The site on this DRTGG domain-containing protein poses a problem of mixed chemistry. Its largely helical surface sets leucine, methionine, valine and phenylalanine beside serine, aspartate and arginine, so a partner must cover nonpolar groups without stranding polar ones. The structures and binding effects described here are computational predictions, not measurements.

Target sequence: MTLAEAIEVLQAETVVPAPEGDRELAAGFASDLMSDVLAFARQDTLLLTGLATDQTIRTAAVRHLAAVVVVADKEVSSDMLEAAREEDIPLCRTAMSKFAACGRLWEKGLSAVENGKPRDA

Starting 76-residue minibinder: HSSFSEEEFEELKRRFVVRAKQIAEVFNKMDLSEEELEEAKEFAAEVVANDFMSSVSNFSEEELEELYEELLEALQ

In silico complex, binder last:
Amino acid sequence: MTLAEAIEVLQAETVVPAPEGDRELAAGFASDLMSDVLAFARQDTLLLTGLATDQTIRTAAVRHLAAVVVVADKEVSSDMLEAAREEDIPLCRTAMSKFAACGRLWEKGLSAVENGKPRDA
Amino acid sequence: HSSFSEEEFEELKRRFVVRAKQIAEVFNKMDLSEEELEEAKEFAAEVVANDFMSSVSNFSEEELEELYEELLEALQ
């Protein structure tokens, strides 16, 4: 699944686009706890979250996530927007709840992080 | 004190310290320079502390300082 396909599935608004146009998604991960994201997400994961903050973007940057989707039509602060541009993290919004967004992506075949192959030790 | 009993506070803190150790294991496997690793660990301590604060309605400044010190140690 590509980011463009995920945006269509979620009927999402693009706030900050991918600089290279589009990208592949290795998995999906949903959490409002950024410590869970740091511990359990992996490279090229699509993050679905209700936490619309600059810390969310910095977390995504540290873990090299594919993009961040803000759920439940929550507003993107100016700090979050600036962080997304600085870190080159694609940022999208959807009106869907976190559960609905996850369900739609799952139906279209997006894998969970548990189904990904481990990285080299 | 917080709105928690002392036992509940220590149990919650232990869970966040475990999370910090899990994050350190991830960072140590990443190909990071020494400076990048130190910066990532300091950021992770802030992230874990913020998650704790969102989970607890009341805590003292001293309790928060103790938590932060334990998180930094767990991340080393």
């Amino acid at each position: 699944m590509t980011l463009a396909e995920a945006i269509e599935v979620l009927q999402a608004e693009t706030v900050v686009p991918a600089p290279e146009g589009d990208r592949e998604l290795a998995a999906g991960f949903a959490s409002d706890l950024m410590s869970d994201v740091l511990a359990f997400a992996r490279q090229d994961t699509l993050l679905l979250t209700g936490l619309a903050t600059d810390q969310t973007i910095r977390t995504a940057a540290v873990r090299h996530l594919a993009a961040v989707v803000v759920v439940a039509d929550k507003e993107v602060s100016s700090d979050m927007l600036e962080a997304a541009r600085e870190e080159d993290i694609p940022l999208c919004r959807t009106a869907m709840s976190k559960f609905a967004a996850c369900g739609r992506l799952w139906e279209k075949g997006l894998s969970a992080v548990e189904n990904g192959k481990p990285r080299d030790a | 004190h917080s709105s928690f009993s002392e036992e509940e506070f220590e149990e919650l803190k232990r869970r966040f310290v475990v999370r910090a150790k899990q994050i350190a294991e991830v960072f140590n496997k990443m190909d990071l320079s020494e400076e990048e690793l130190e910066e990532a660990k300091e950021f992770a301590a802030e992230v874990v502390a913020n998650d704790f604060m969102s989970s607890v309605s009341n805590f003292s400044e001293e309790e928060l300082e103790e938590l932060y010190e334990e998180l930094l140690e767990a991340l080393q």

From the binder's first helix, Arg19 forms a salt bridge with target Asp36 and lies against Ser35 and Phe40. Binder Gln22 also meets Phe40, while Ile23, Val26 and Phe27 together cover target Ser35, Leu38, Ala39, Val62 and Arg63. From the second helix, Phe43 rests against target Gln55, Arg58, Thr59 and Val62, and Val47 against Met34, Ser35, Leu38 and Gln55. Binder Asp51 touches target Leu33 and hydrogen-bonds to the backbone of Met34 and Ser35, and to the Ser35 side chain.

All substitutions are in the binder. Each variant is made from, and compared with, the parent sequence, meaning the best design up to that point.

## Variant 1

Taken as a whole, the E7K, V26A, V48I variant may well bind the target as tightly as the parent sequence. Shortening Val26 trades its contact with target Arg63 for glancing ones with Leu38, Ala39 and Arg63. Binder Met30 gains contact with target His64, perhaps compensating. Position 48 only grazes target Ser35 with either side chain, and position 7 stays clear. The parent sequence stands.

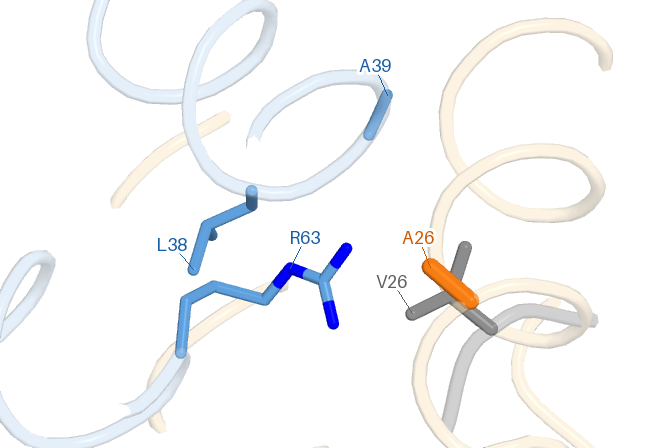
V26A beside target Leu38, Ala39 and Arg63, with the old side chain gray, the new one orange and target residues blue. Each close-up shows one of several predicted models, with close polar atoms joined by dashes; the text follows the consensus of the predictions, so the two can differ.

## Variant 2

Adding F27W, V47F and D51N should make binding much weaker. No reliable bound arrangement emerges, so the new contacts are unknown. Larger rings at 27 and 47 may crowd target Leu38, which both original residues touch, and Asn51 lacks the charge that suits aspartate to backbone NH groups. None is carried forward.

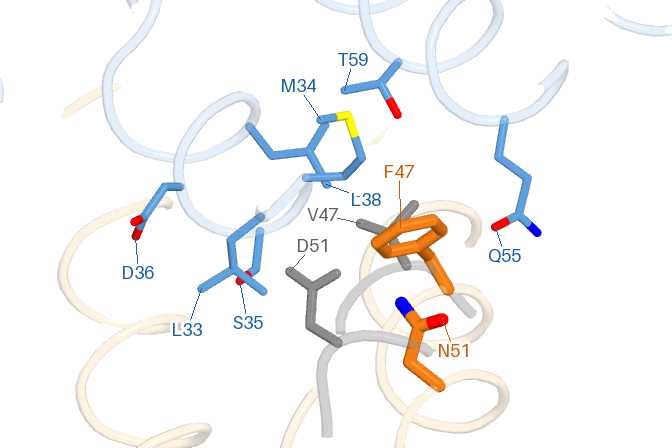
V47F and D51N with target Leu33, Met34, Ser35, Leu38 and Gln55.

## Variant 3

What I23L, F43K and A44V produce is a large predicted loss of binding. The binder cannot be placed with confidence, and the set is dropped. Replacing the broad Phe43 ring with a flexible cation near target Arg58 is a plausible cause, although altered shapes at 23 and 44, both near target Leu38, could contribute.

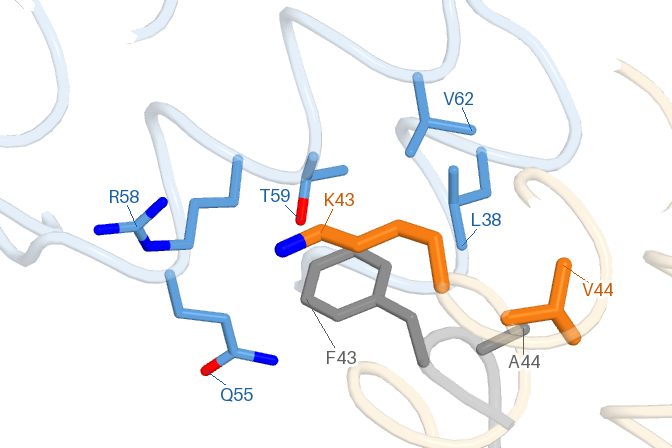
F43K and A44V with target Leu38, Gln55, Arg58, Thr59 and Val62.

## Variant 4

With R19K, F27Y and F43Q, the binder is expected to grip the target less well. Lys19 keeps the salt bridge to target Asp36 and hydrogen-bonds to Ser35, but loses Phe40. Tyr27 retains target Val62 but not Leu38. Gln43 exchanges the ring's broad contact for a hydrogen bond to the target's Arg58 backbone. The polar gains apparently fail to repay the lost nonpolar coverage, and the parent sequence remains.

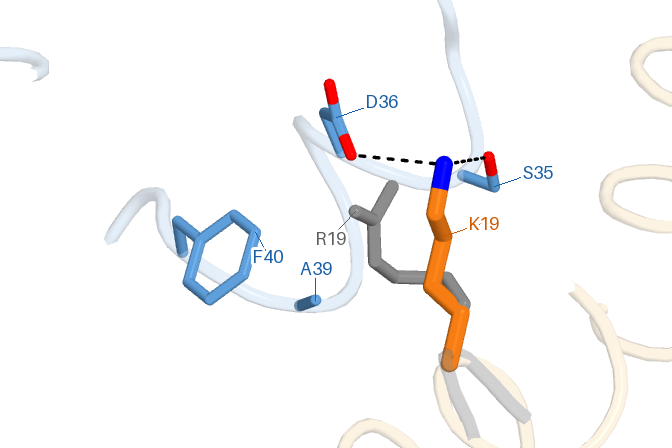
R19K with target Ser35, Asp36, Ala39 and Phe40.

## Variant 5

For A40Y, V48I and S55I, predicted binding is higher. Binder Ala40 has no lasting contact, whereas tyrosine reaches target Val62, though binder Phe27 loses touch with target Leu38. Ile48 still only brushes target Ser35, and binder position 55 makes no contact. An aromatic ring extending the nonpolar interface is an attractive explanation, but it is not tested alone. This variant becomes the parent sequence.

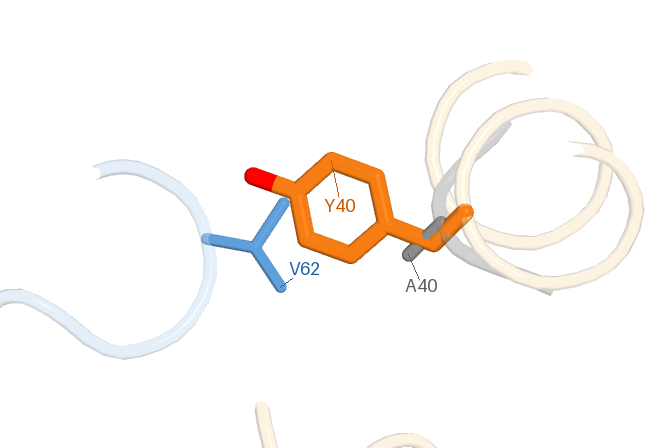
A40Y with target Val62.

## Variant 6

For E10R, E34P and F59A, the binding outlook is likely positive. These positions, in the first helix, the second helix and a loop, never settle against the target, so contacts do not explain the gain. Proline near the start of a helix may steady the binder's fold. All three are carried forward.

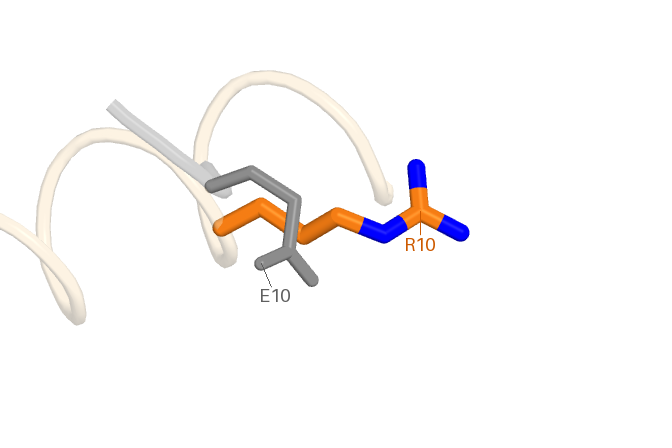
E10R, with no target residue close enough to draw.

## Variant 7

Taken together, S3I, V26A and L64A may well leave the binder holding far less tightly than the parent sequence. Ala26 again only skims target Leu38, Ala39 and Arg63, but it is tolerated in variant 1. Loop position 3 and third-helix position 64 lie outside the interface. Losing Leu64 might loosen the fold, which contacts with the target cannot reveal. The set is discarded.

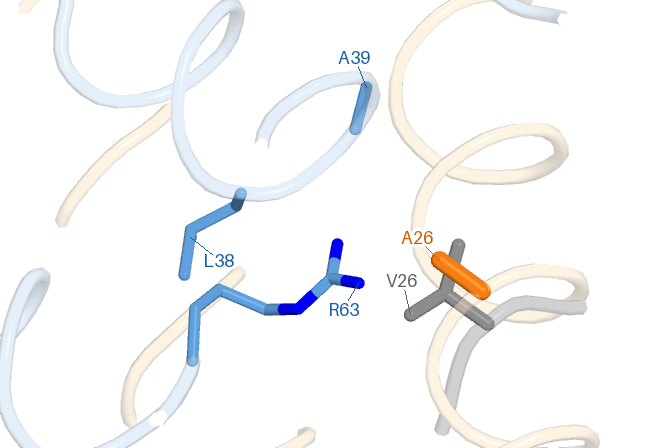
V26A with target Leu38, Ala39 and Arg63.

## Variant 8

Introducing I23V, M30Q and D51S should weaken binding greatly. Ser51 keeps target Leu33 and a hydrogen bond to the Ser35 backbone, but loses the bonds to the Met34 backbone and Ser35 side chain. Binder Val23 and Val47 both lose contact with Ser35 as well. Loop residue Gln30 gains a hydrogen bond to target Arg63, where methionine only grazes Val62 and His64. The thinner hold around Ser35 probably outweighs that gain, and the variant is set aside.

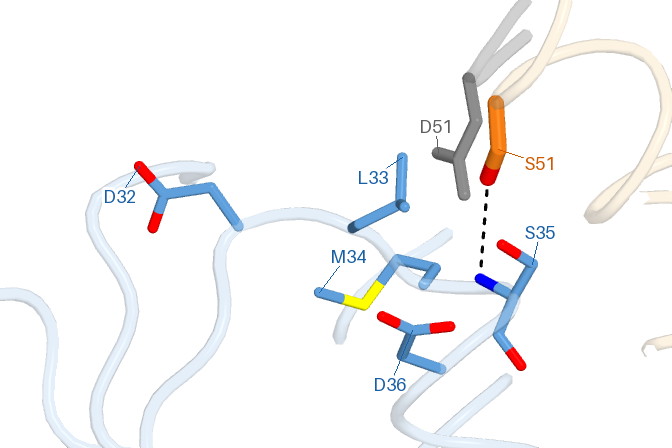
D51S with target Asp32, Leu33, Met34, Ser35 and Asp36.

## Variant 9

What H1S, E65R and L71V produce, by prediction, is tighter binding. Neither the amino terminus nor the two third-helix positions engages the target, before or after, so the interface offers no explanation. This variant becomes the parent sequence.

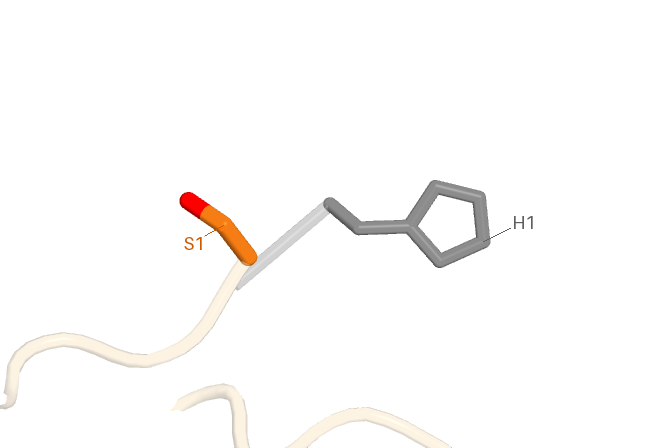
H1S, with no target residue within drawing range.

## Variant 10

With D31G, E36K and E39R, the modelled grip is about the same. Three acidic groups disappear from a loop and the second helix, and two basic ones arrive, all without steady target contact. Charge here seems to matter little, and the parent sequence is retained.

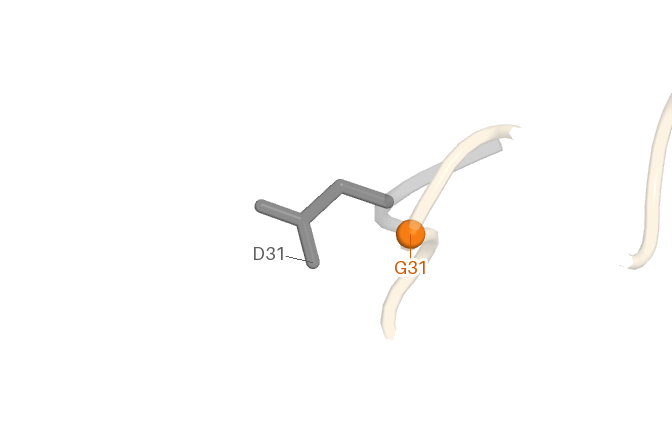
D31G, with no target residue near enough to show.

## Variant 11

For S57G, E69A and E73K, computed binding is steady. The loop serine and third-helix glutamates sit apart from the target, as do their replacements. Nothing is carried forward.

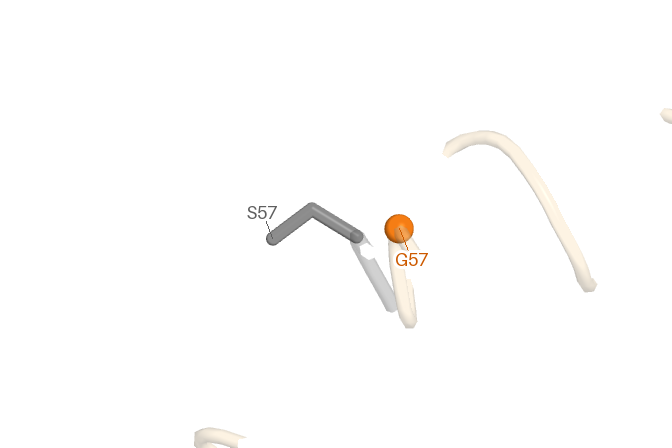
S57G, with no target residue close enough to draw.

## Variant 12

The binding outlook for R14Q, V26A and S33G is likely neutral. Positions 14 and 33 stay off the interface. Ala26 again loosens contact with target Arg63, while binder Asn50 comes to rest against target Gln55. This second tolerance of alanine suggests that V26A alone does not account for variant 7. The parent sequence stands.

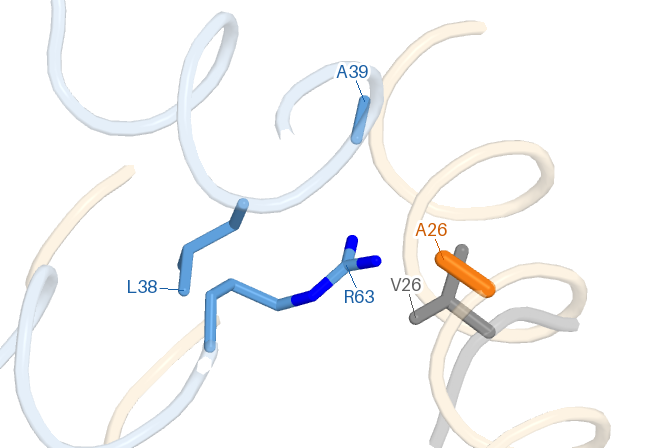
V26A near target Leu38, Ala39 and Arg63.

## Variant 13

As a set, Q22V, A44E and E46R may well make the binder hold far less tightly. The complex has no trustworthy predicted geometry. In the parent sequence, Gln22 meets target Phe40, Ala44 grazes Leu38 and Glu46 grazes Gln55. Glutamate at 44 could force bulk and charge against a leucine, though the other substitutions may share responsibility. All are dropped.

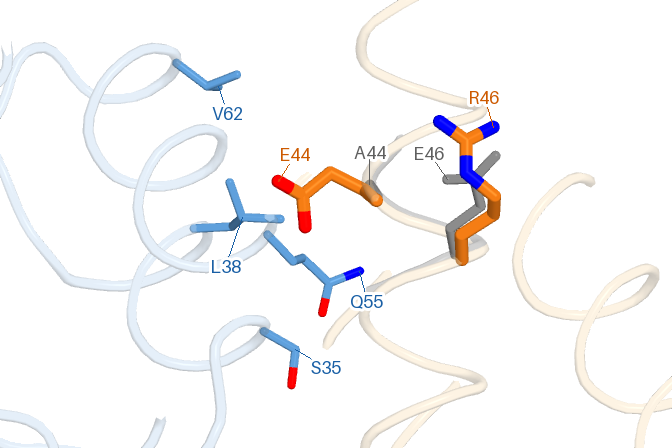
A44E and E46R, laid onto the earlier design's pose, with target Ser35, Leu38, Gln55 and Val62.

## Variant 14

Adding Y40K, E46A and D51F should make binding far weaker. Lys40 still reaches target Val62, and position 46 still skims Gln55. Phe51 retains contact with target Leu33, but its ring cannot supply aspartate's hydrogen bonds to Met34 and Ser35. Their loss is the likeliest cause, and the parent sequence is kept.

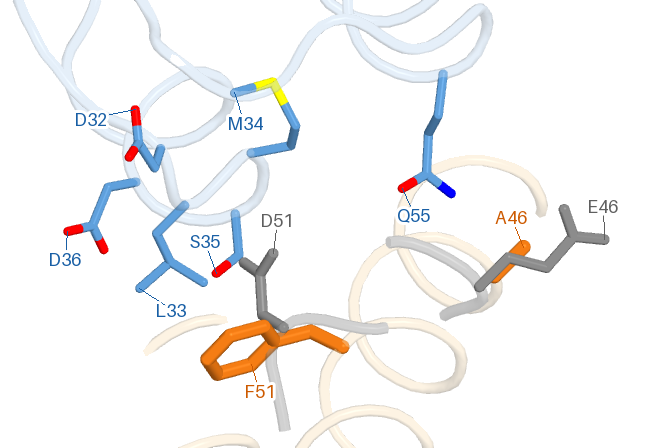
D51F and E46A with target Leu33, Met34, Ser35 and Gln55.

## Variant 15

What A49L, E63H and L72E yield is essentially unaltered predicted binding. Position 49 makes no lasting target contact, even as leucine, and neither do the two third-helix positions. The substitutions are not retained.

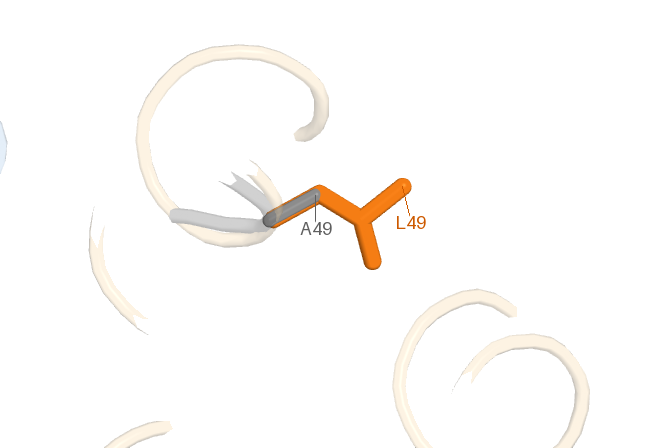
A49L, with no target residue near enough to show.

## Variant 16

With E35G, S60T and E73K, the binder is expected to grip about as well as before. These second-helix, loop and third-helix positions all remain clear of the target, and the parent sequence is unchanged.

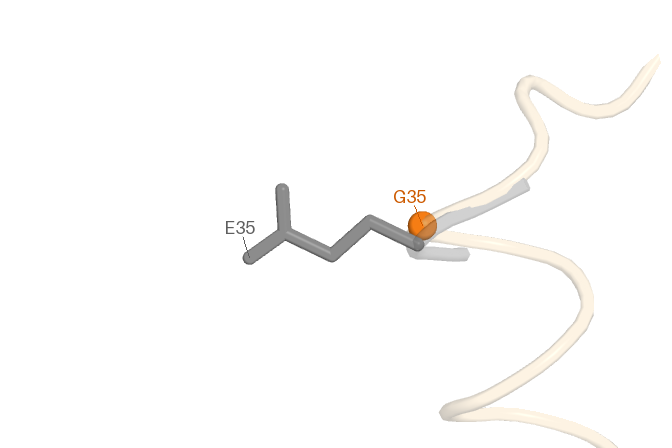
E35G, with no target residue within drawing range.

## What the target favors

The best design is variant 9, predicted to bind far better than the starting binder. It carries H1S, E10R, E34P, A40Y, V48I, S55I, F59A, E65R and L71V.

Final sequence: SSSFSEEEFRELKRRFVVRAKQIAEVFNKMDLSPEELEEYKEFAAEVIANDFMSIVSNASEEELRELYEEVLEALQ

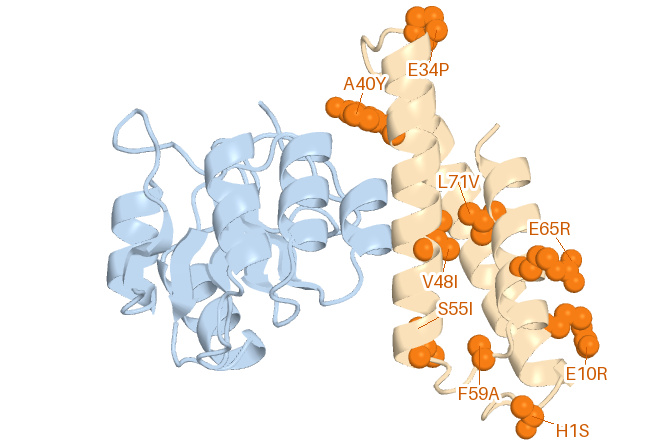
The whole final complex, with the target pale blue, the binder pale orange and side chains that differ from the start as orange spheres.

Its confidently modelled interface has all the original contacts, including binder Phe27 with target Leu38. It adds binder Tyr40 against target Val62 and a hydrogen bond from binder Asn50 to target Gln55.

The predictions favor a nonpolar center flanked by polar anchors. Binder Ile23, Phe27 and Val47 cover target Leu38, and the rings of Tyr40 and Phe43 join Phe27 around target Val62. Binder Arg19 supplies a cation for target Asp36 and, with Gln22, covers Phe40. Binder Asp51 offers a compact carboxylate to target Met34 and Ser35. Position 26 can accept valine or alanine.

Because substitutions come in groups, the cautions are inferences. The predictions disfavor replacing Asp51, putting polar side chains at 43, enlarging Ala44, and crowding positions 27 and 47 together. Many distant surface positions tolerate change, but some changes outside the interface accompany predicted gains or losses, so the supporting fold also deserves care.